Side-chain replacements in an antibody Fv designed against ribosomal protein L18

Target, 50S ribosomal protein L18 from Solanoideae (possibly a single domain): MVIPPPVRPDRVTKFLKPYVLRMHFTNKYVNAQVVHTPTATVAASASTQEKGLRLAMVESKENTRDVAAAAKIGKLLGERLQAKGVPAISVFFKREQRYHGKVKAVIDSVREAGIELV

Starting Fv: VH: EVQLVESGGGLVKPGGSLKLSCTASGFKFSRYFMSWVRQTPEKRLEWVAFIATNNDNKYYPDTVKGRFTISRDNAENTLYLQMSSLKSEDTAIYYCARDSSRGLDYWGLGTTLTVSS VL: DIQMTQSPSSLSASLGGRVTITCKASQDISNYLAWYQHKPGKGPRLLIHYASKLQPGIPSRFSGSGSGRDYSFSISNLEPEDVATYYCLQHYDYESFGAGTKLELK

Structure prediction before any mutation:
């Protein structure tokens, strides 16, 4: 059998939203990454654990730092997504995550950077 | 340009049900989070439902949780609010609103629900 | 629940004058604070977002300021079209609104 199988509609449907934002928050840091689900690879990420960001954020107050940190991470992530040519993402909400606070700040800042939600 | 048009309001007895609709135009509806907000006869504004870009992520305040269901049909650019077990305190003007990083940036004209005997 | 305390509940001011409305949040809302104008028979109109940023198409005589829990909104050079009810909104944790301020002209 040398004829390749036809492309199945379920494979196309399965990957209609291949870029998924995942967020992780601790008392000390904010991590956000966009995973390309079909290949299980990270398309872009941003974290306050990155050397440059960690040093710059030493001066911020915790409440302003936490929400402001999340906004910075969202902005940086959005810029990195644009550089990779990723125009749109979907959001994966963990069970404890809702569209408020730091979660909202990341999502809103990614949108403000020109990335669409799907 | 951005337009939101609510419909489906009316007079309902306590314990009744009603489904509101909101038709969106002038923007890419499927790309936006949406909310319902009501104005009580006392002129207070109260958020009553939130929905993300699809039907998988919905949130409600405790006052309506279990009685109200928000939903959307992205193919028809339409937002819905299914209300059941209605109470007199649900009497209000109901607005749909586009939920953005700027808050609720565009609102409809509202549709009125009256719950009375 | 984040409570928004808006004051005053009503204002009366002269054409060309200036008014200020305040909102205090029950917790820090990180400038997720918006101001709305609401006239009967219409939907609320967004004037100010992120505490101080003027929406496109809104006259510069509208302004907002504040941070943390304490926010202010001002209208200068009052015009007849400014007769309305004004609301603040926090949208840091879902949405909650101030009780409103009814503005009338003398």
């Amino acid at each position: 059998m040398v004829i390749p199988p036809p492309v199945r509609p379920d494979r196309v449907t399965k990957f209609l939203k291949p870029y998924v934002l995942r967020m992780h928050f601790t008392n000390k840091y904010v991590n956000a990454q966009v995973v390309h689900t079909p290949t299980a690879t990270v398309a872009a990420s941003a974290s306050t654990q990155e050397k440059g960001l960690r040093l710059a954020m030493v001066e911020s107050k915790e409440n302003t730092r936490d929400v402001a940190a999340a906004a910075k991470i969202g902005k940086l992530l959005g810029e990195r997504l644009q550089a990779k040519g990723v125009p749109a993402i979907s959001v994966f909400f963990k069970r404890e995550q809702r569209y408020h606070g730091k979660v909202k700040a990341v999502i809103d800042s990614v949108r403000e950077a020109g990335i669409e939600l799907v | 340009e951005v337009q939101l048009v609510e419909s489906g309001g009316g007079l309902v007895k306590p314990g009744g049900s009603l489904k509101l609709s909101c038709t969106a135009s002038g923007f890419k509806f499927s790309r936006y989070f949406m909310s319902w907000v009501r104005q009580t006869p006392e002129k207070r504004l109260e958020w009553v439902a939130f929905i993300a870009t699809n039907n998988d992520n919905k949130y409600y305040p405790d006052t309506v949780k279990g009685r109200f269901t928000i939903s959307r049909d992205n193919a028809e650019n339409t937002l819905y609010l299914q209300m059941s077990s209605l109470k007199s305190e649900d009497t209000a003007i109901y607005y749909c609103a586009r939920d953005s990083s700027r808050g609720l940036d565009y609102w409809g004209l509202g549709t009125t629900l009256t719950v009375s005997s | 629940d984040i409570q928004m305390t808006q004051s005053p509940s009503s204002l009366s001011a002269s054409l060309g004058g200036r008014v200020t409305i305040t909102c205090k949040a029950s917790q820090d809302i990180s400038n997720y604070l918006a101001w709305y104008q609401h006239k009967p028979g219409k939907g609320p109109r967004l004037l100010i977002h992120y505490a101080s940023k003027l929406q496109p198409g809104i006259p510069s005589r509208f302004s907002g300021s504040g941070s943390g829990r304490d926010y202010s909104f001002s209208i200068s050079n009052l015009e007849p079209e400014d007769v309305a009810t004004y609301y603040c909104l926090q949208h840091y944790d879902y949405e909650s609104f101030g009780a409103g301020t009814k503005l009338e002209l003398k």

All structures and binding outcomes described here were computed rather than measured. Numbering is sequential along each chain, and binder residues are prefixed VH or VL.

The site comprised target helix residues V67, K104, A105, I107, D108, R111 and E112, and loop residues F93, Q97 to G101 and E116 to V118. In the starting model, VH lay against target F93, R98, Y99 and the C-terminal residues, with a salt bridge from VH R31 to target E116, while CDR-H3 reached target D108 and E112. VL covered target V67, H100, G101 and K104. Each variant was built from the current lead, initially the starting Fv, and compared with it.

1. Following VH N57->F, predicted binding to the target was greatly reduced. In CDR-H2, VH N57 had rested against target F93, whereas the variant could not be placed reliably on the target. Pairing aromatic rings is often favorable, but here a bulky, nonpolar ring may have been a poor fit for the space occupied by the amide. The starting Fv remained the current lead.

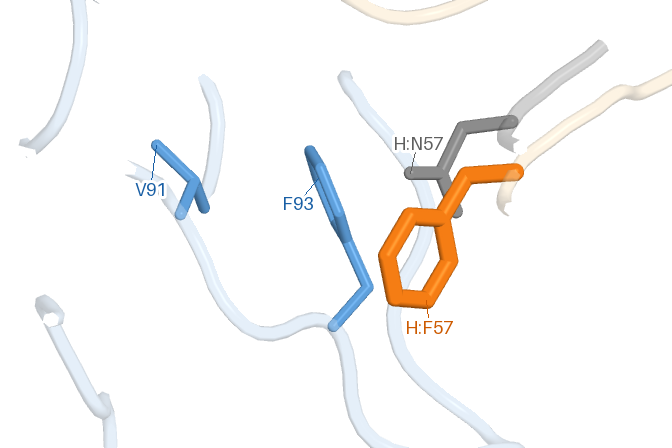
VH N57->F near target V91 and F93, with the old side chain in gray, the new one in orange and target residues in blue. In every panel, a dashed line is a polar contact in that particular model; some don't hold up in repeat predictions, and the text doesn't count them.

2. Variant VH Y32->Q + VL Y32->E had a far lower predicted affinity than the current lead. VH Y32 (CDR-H1) had only grazed target R111, while VL Y32 (CDR-L1) had packed against target K104. The variant gave no dependable binding arrangement and was dropped. Glutamate might have paired with the lysine, yet no benefit was apparent, although the loss could not be assigned to either replacement alone.

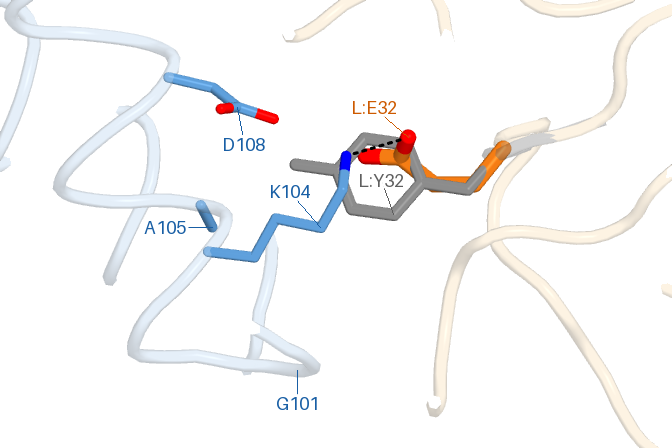
VL Y32->E with target G101, K104, A105 and D108.

3. Judged against the current lead, the VL Y32->H variant had a much looser modelled hold on the target. The tyrosine had lain against target K104, but with histidine the position of the Fv became uncertain. A tyrosine ring offers a broad face to the hydrocarbon stem and charged tip of a lysine, which the smaller, more polar imidazole probably could not match. The tyrosine was kept.

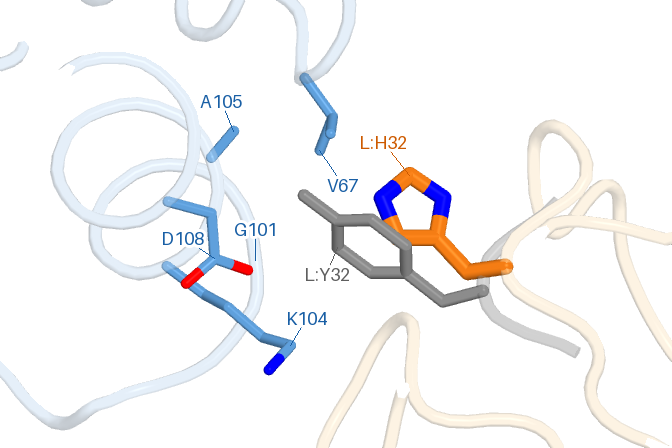
VL Y32->H with target V67, G101, K104, A105 and D108.

4. VL S30->Y + VL Y92->F was predicted to strengthen the complex. VL S30 in CDR-L1 had scarcely reached target V67, whereas the tyrosine packed against it. In CDR-L3, VL F92 preserved the former tyrosine's packing on target V67 and G101 and its backbone-to-backbone hydrogen bond with G101. Elsewhere, packing was lost between VH F33 and target I107 and between VH S101 and target E112. Better burial of the nonpolar valine was a plausible source of the gain, but neither replacement was tested separately. This variant became the current lead.

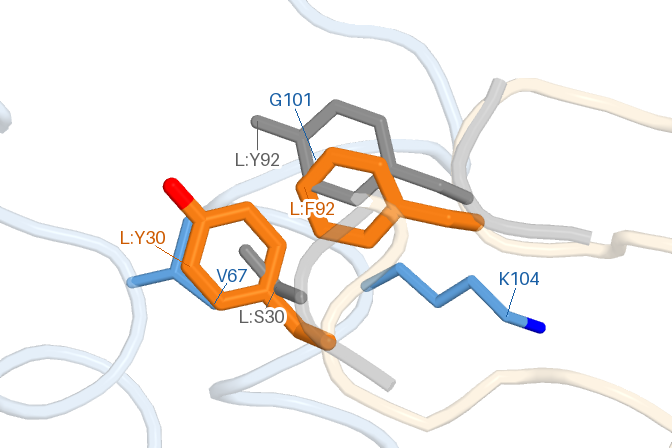
VL S30->Y + VL Y92->F with target V67, G101 and K104.

5. Swapping in VH D99->E made the Fv a stronger predicted binder. This CDR-H3 residue made only marginal contact with target Y99 and R111, both before and after the replacement. Glutamate carries the same charge on a longer side chain, but the contacts did not explain the improvement. The replacement was carried forward.

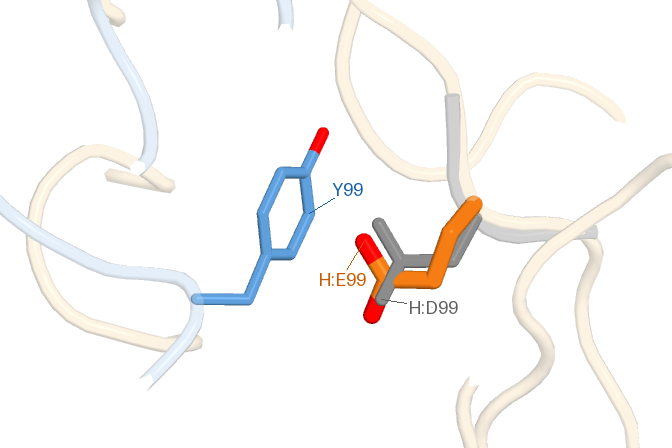
VH D99->E beside target Y99.

6. The VL Y94->N variant was predicted to bind about as strongly as the current lead. In CDR-L3, VL Y94 had packed against target R98 and H100, whereas the asparagine merely brushed H100. The ring's packing therefore seemed to contribute little net binding. The current lead was retained.

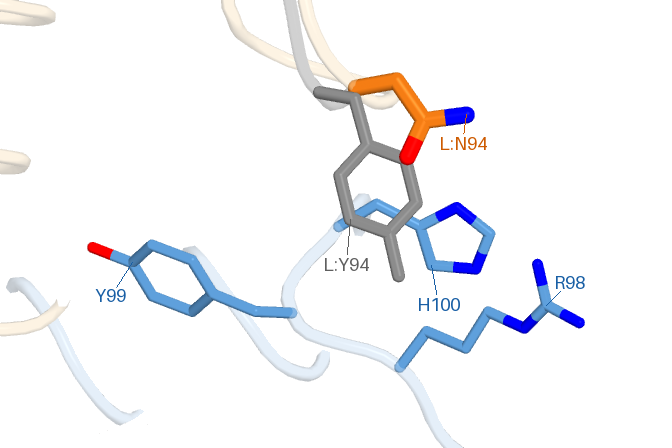
VL Y94->N with target R98, Y99 and H100.

7. Following VH S101->Y, computed binding was enhanced. The CDR-H3 serine had contacted target D108 and E112 and formed a hydrogen bond with E112. The tyrosine gave up that bond but lay across target D108, R111 and E112. Charged helix residues also expose hydrocarbon surface, and covering it with a broad ring probably outweighed the lost bond. This variant became the current lead.

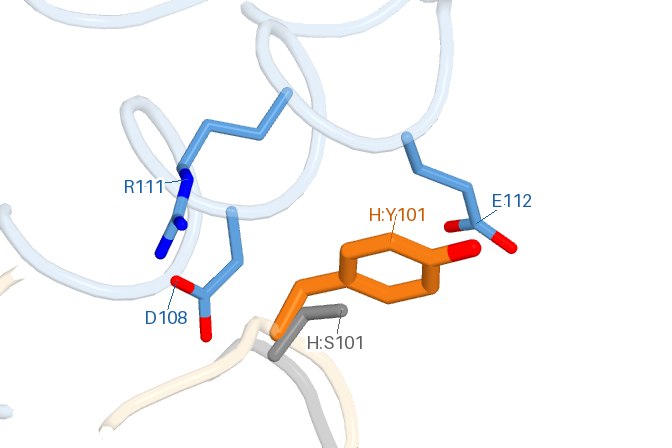
VH S101->Y with target D108, R111 and E112.

8. Variant VH T53->N + VH N57->Q had a predicted affinity similar to that of the current lead. In CDR-H2, VH N53 kept the threonine's hydrogen bond to the backbone of target V118 but lost its packing on target L117. VH Q57 rested on target F93 as the asparagine had, and VH Y59 gained contact with target Y99. The changes may have been individually minor or may have offset each other. Neither was adopted.

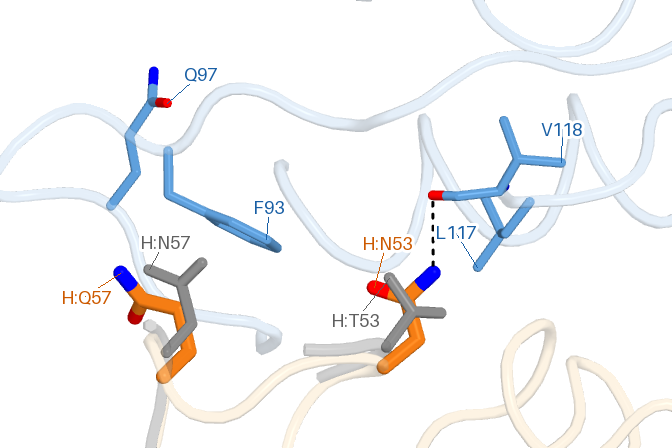
VH T53->N + VH N57->Q with target F93, Q97, L117 and V118.

9. Judged against the current lead, the modelled hold of the VH N57->Q variant was neither firmer nor looser. Both amides packed against target F93. Given the result with phenylalanine, the position appeared to accept a little extra length if the side chain stayed slender and polar. The asparagine was retained.

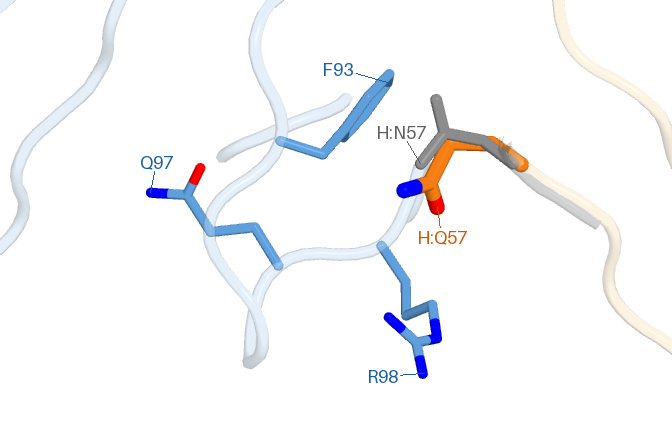
VH N57->Q with target F93, Q97 and R98.

10. VH A52->S + VH T53->N was predicted to leave the strength of the complex essentially unchanged. VH A52 in CDR-H2 had lightly touched target F93, while the serine made no persistent contact. VH N53 again kept the hydrogen bond to the target V118 backbone without packing on L117, suggesting that this packing was dispensable. A close approach of like charges, between framework residue VH K65 and target R98, also disappeared, with no net benefit. The pair was not carried forward.

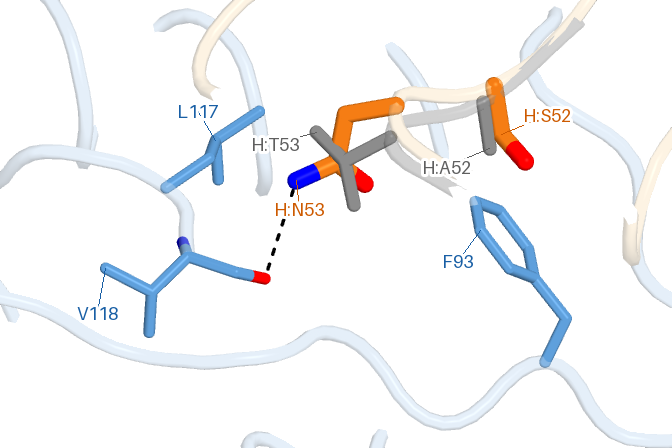
VH A52->S + VH T53->N with target F93, L117 and V118.

11. Swapping in VH Y59->F left the Fv a weaker predicted binder. Both rings packed against target R98 from CDR-H2, so the contacts did not account for the loss. The hydroxyl may have suited the polar surroundings of the arginine, although no hydrogen bond from it was identified in the current lead. The tyrosine was kept.

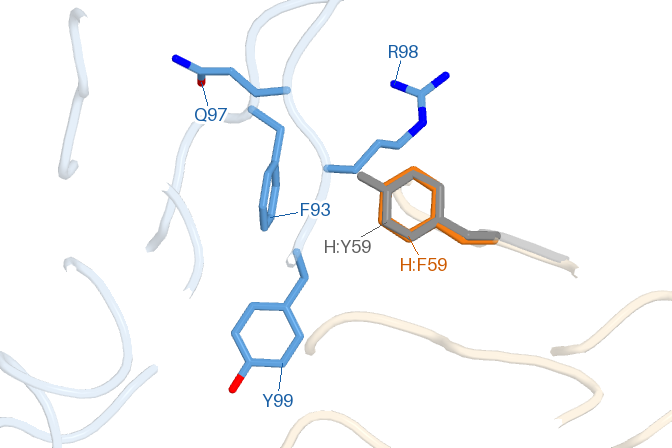
VH Y59->F with target F93, Q97, R98 and Y99.

12. The VL Y32->L variant was predicted to be a much weaker binder than the current lead. Close packing on target K104 dwindled to a glancing contact, and new packing between VH Y32 and target R111 did not compensate. Together with the histidine result, this suggested that neither a smaller ring nor hydrophobicity alone could substitute for the reach and flat face of tyrosine. The variant was discarded.

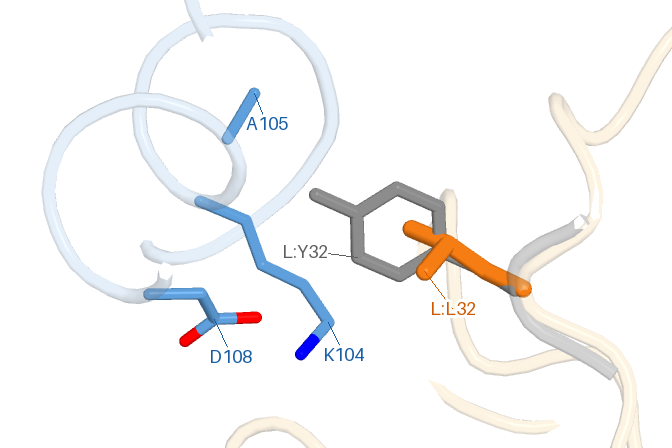
VL Y32->L with target K104, A105 and D108.

13. Following VH N57->G, predicted binding was sharply reduced. The asparagine had packed on target F93, whereas glycine had no stable contact with the target and may also have made CDR-H2 more flexible. With phenylalanine disfavored and glutamine tolerated, the position appeared to need a medium-sized polar side chain. The current lead stood.

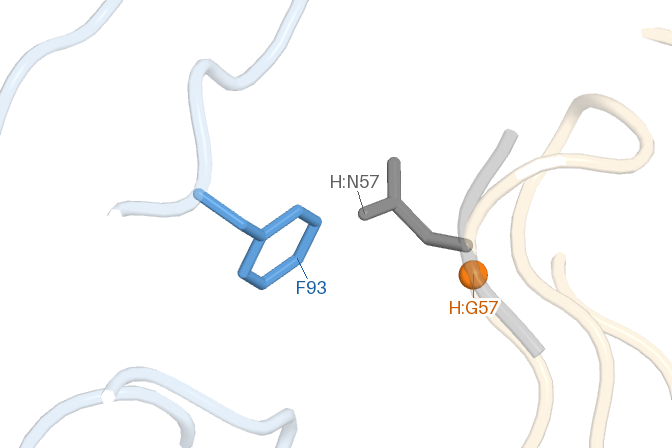
VH N57->G beside target F93.

14. Variant VL D93->R had about the same computed affinity as the current lead. The CDR-L3 aspartate had formed a hydrogen bond with target H100. Arginine also did so and packed against the histidine, while VH Y59 gained a hydrogen bond to the backbone of target Y99. Tolerance of the charge reversal suggested that hydrogen bonding mattered more here than the sign of the charge. The added contacts brought no clear gain, and the aspartate was retained.

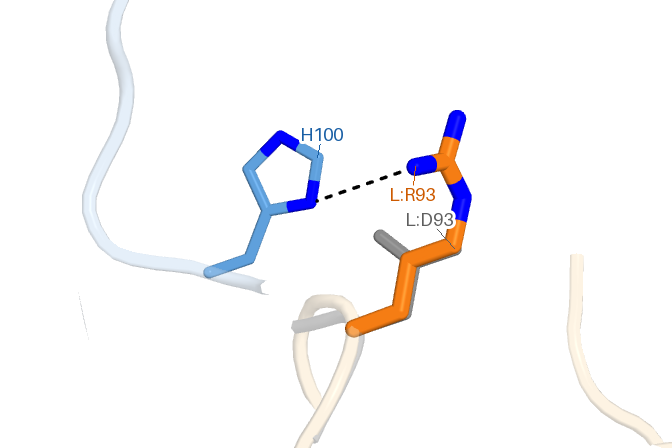
VL D93->R beside target H100.

The best design overall was variant 7, which combined VL S30->Y + VL Y92->F + VH D99->E + VH S101->Y. It was predicted to bind far better than the starting Fv, and its interface was modelled with confidence.

Final Fv: VH: EVQLVESGGGLVKPGGSLKLSCTASGFKFSRYFMSWVRQTPEKRLEWVAFIATNNDNKYYPDTVKGRFTISRDNAENTLYLQMSSLKSEDTAIYYCARESYRGLDYWGLGTTLTVSS VL: DIQMTQSPSSLSASLGGRVTITCKASQDIYNYLAWYQHKPGKGPRLLIHYASKLQPGIPSRFSGSGSGRDYSFSISNLEPEDVATYYCLQHFDYESFGAGTKLELK

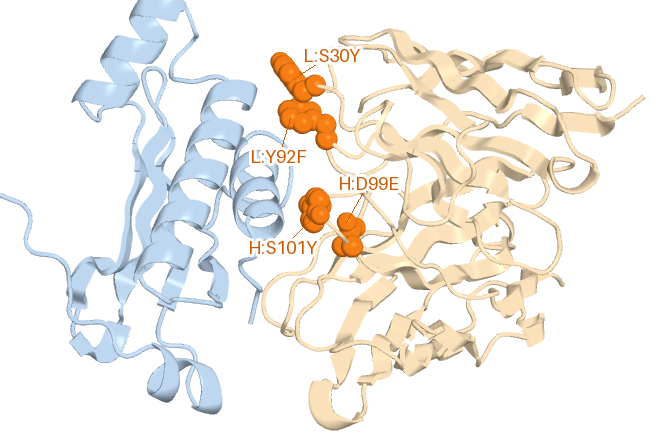
The final complex, with the target in pale blue, the binder in pale orange and side chains that differ from the starting Fv as orange spheres.

For this target, the predictions favored aromatic cover over the helical part of the site: tyrosine at VL 32 against target K104, tyrosine at VH 101 across target D108, R111 and E112, and VL Y30 together with VL F92 around target V67. On the loops, they favored an amide at VH 57 against target F93 and tyrosine at VH 59 against target R98. Glutamate was preferred to aspartate at VH 99, for reasons that remained unclear.

The final interface also included VH R31 paired with target E116, VH F33 and VH F50 on target Y99, and VL H91 hydrogen-bonded to target K104, although none of these positions was varied. VH 53 and VL 93 accepted other polar side chains that preserved their hydrogen bonds to target V118 and H100, respectively, and VL 94 tolerated the loss of its ring. The predictions argued against smaller side chains at VL 32, phenylalanine or glycine at VH 57, and removal of the hydroxyl from VH Y59.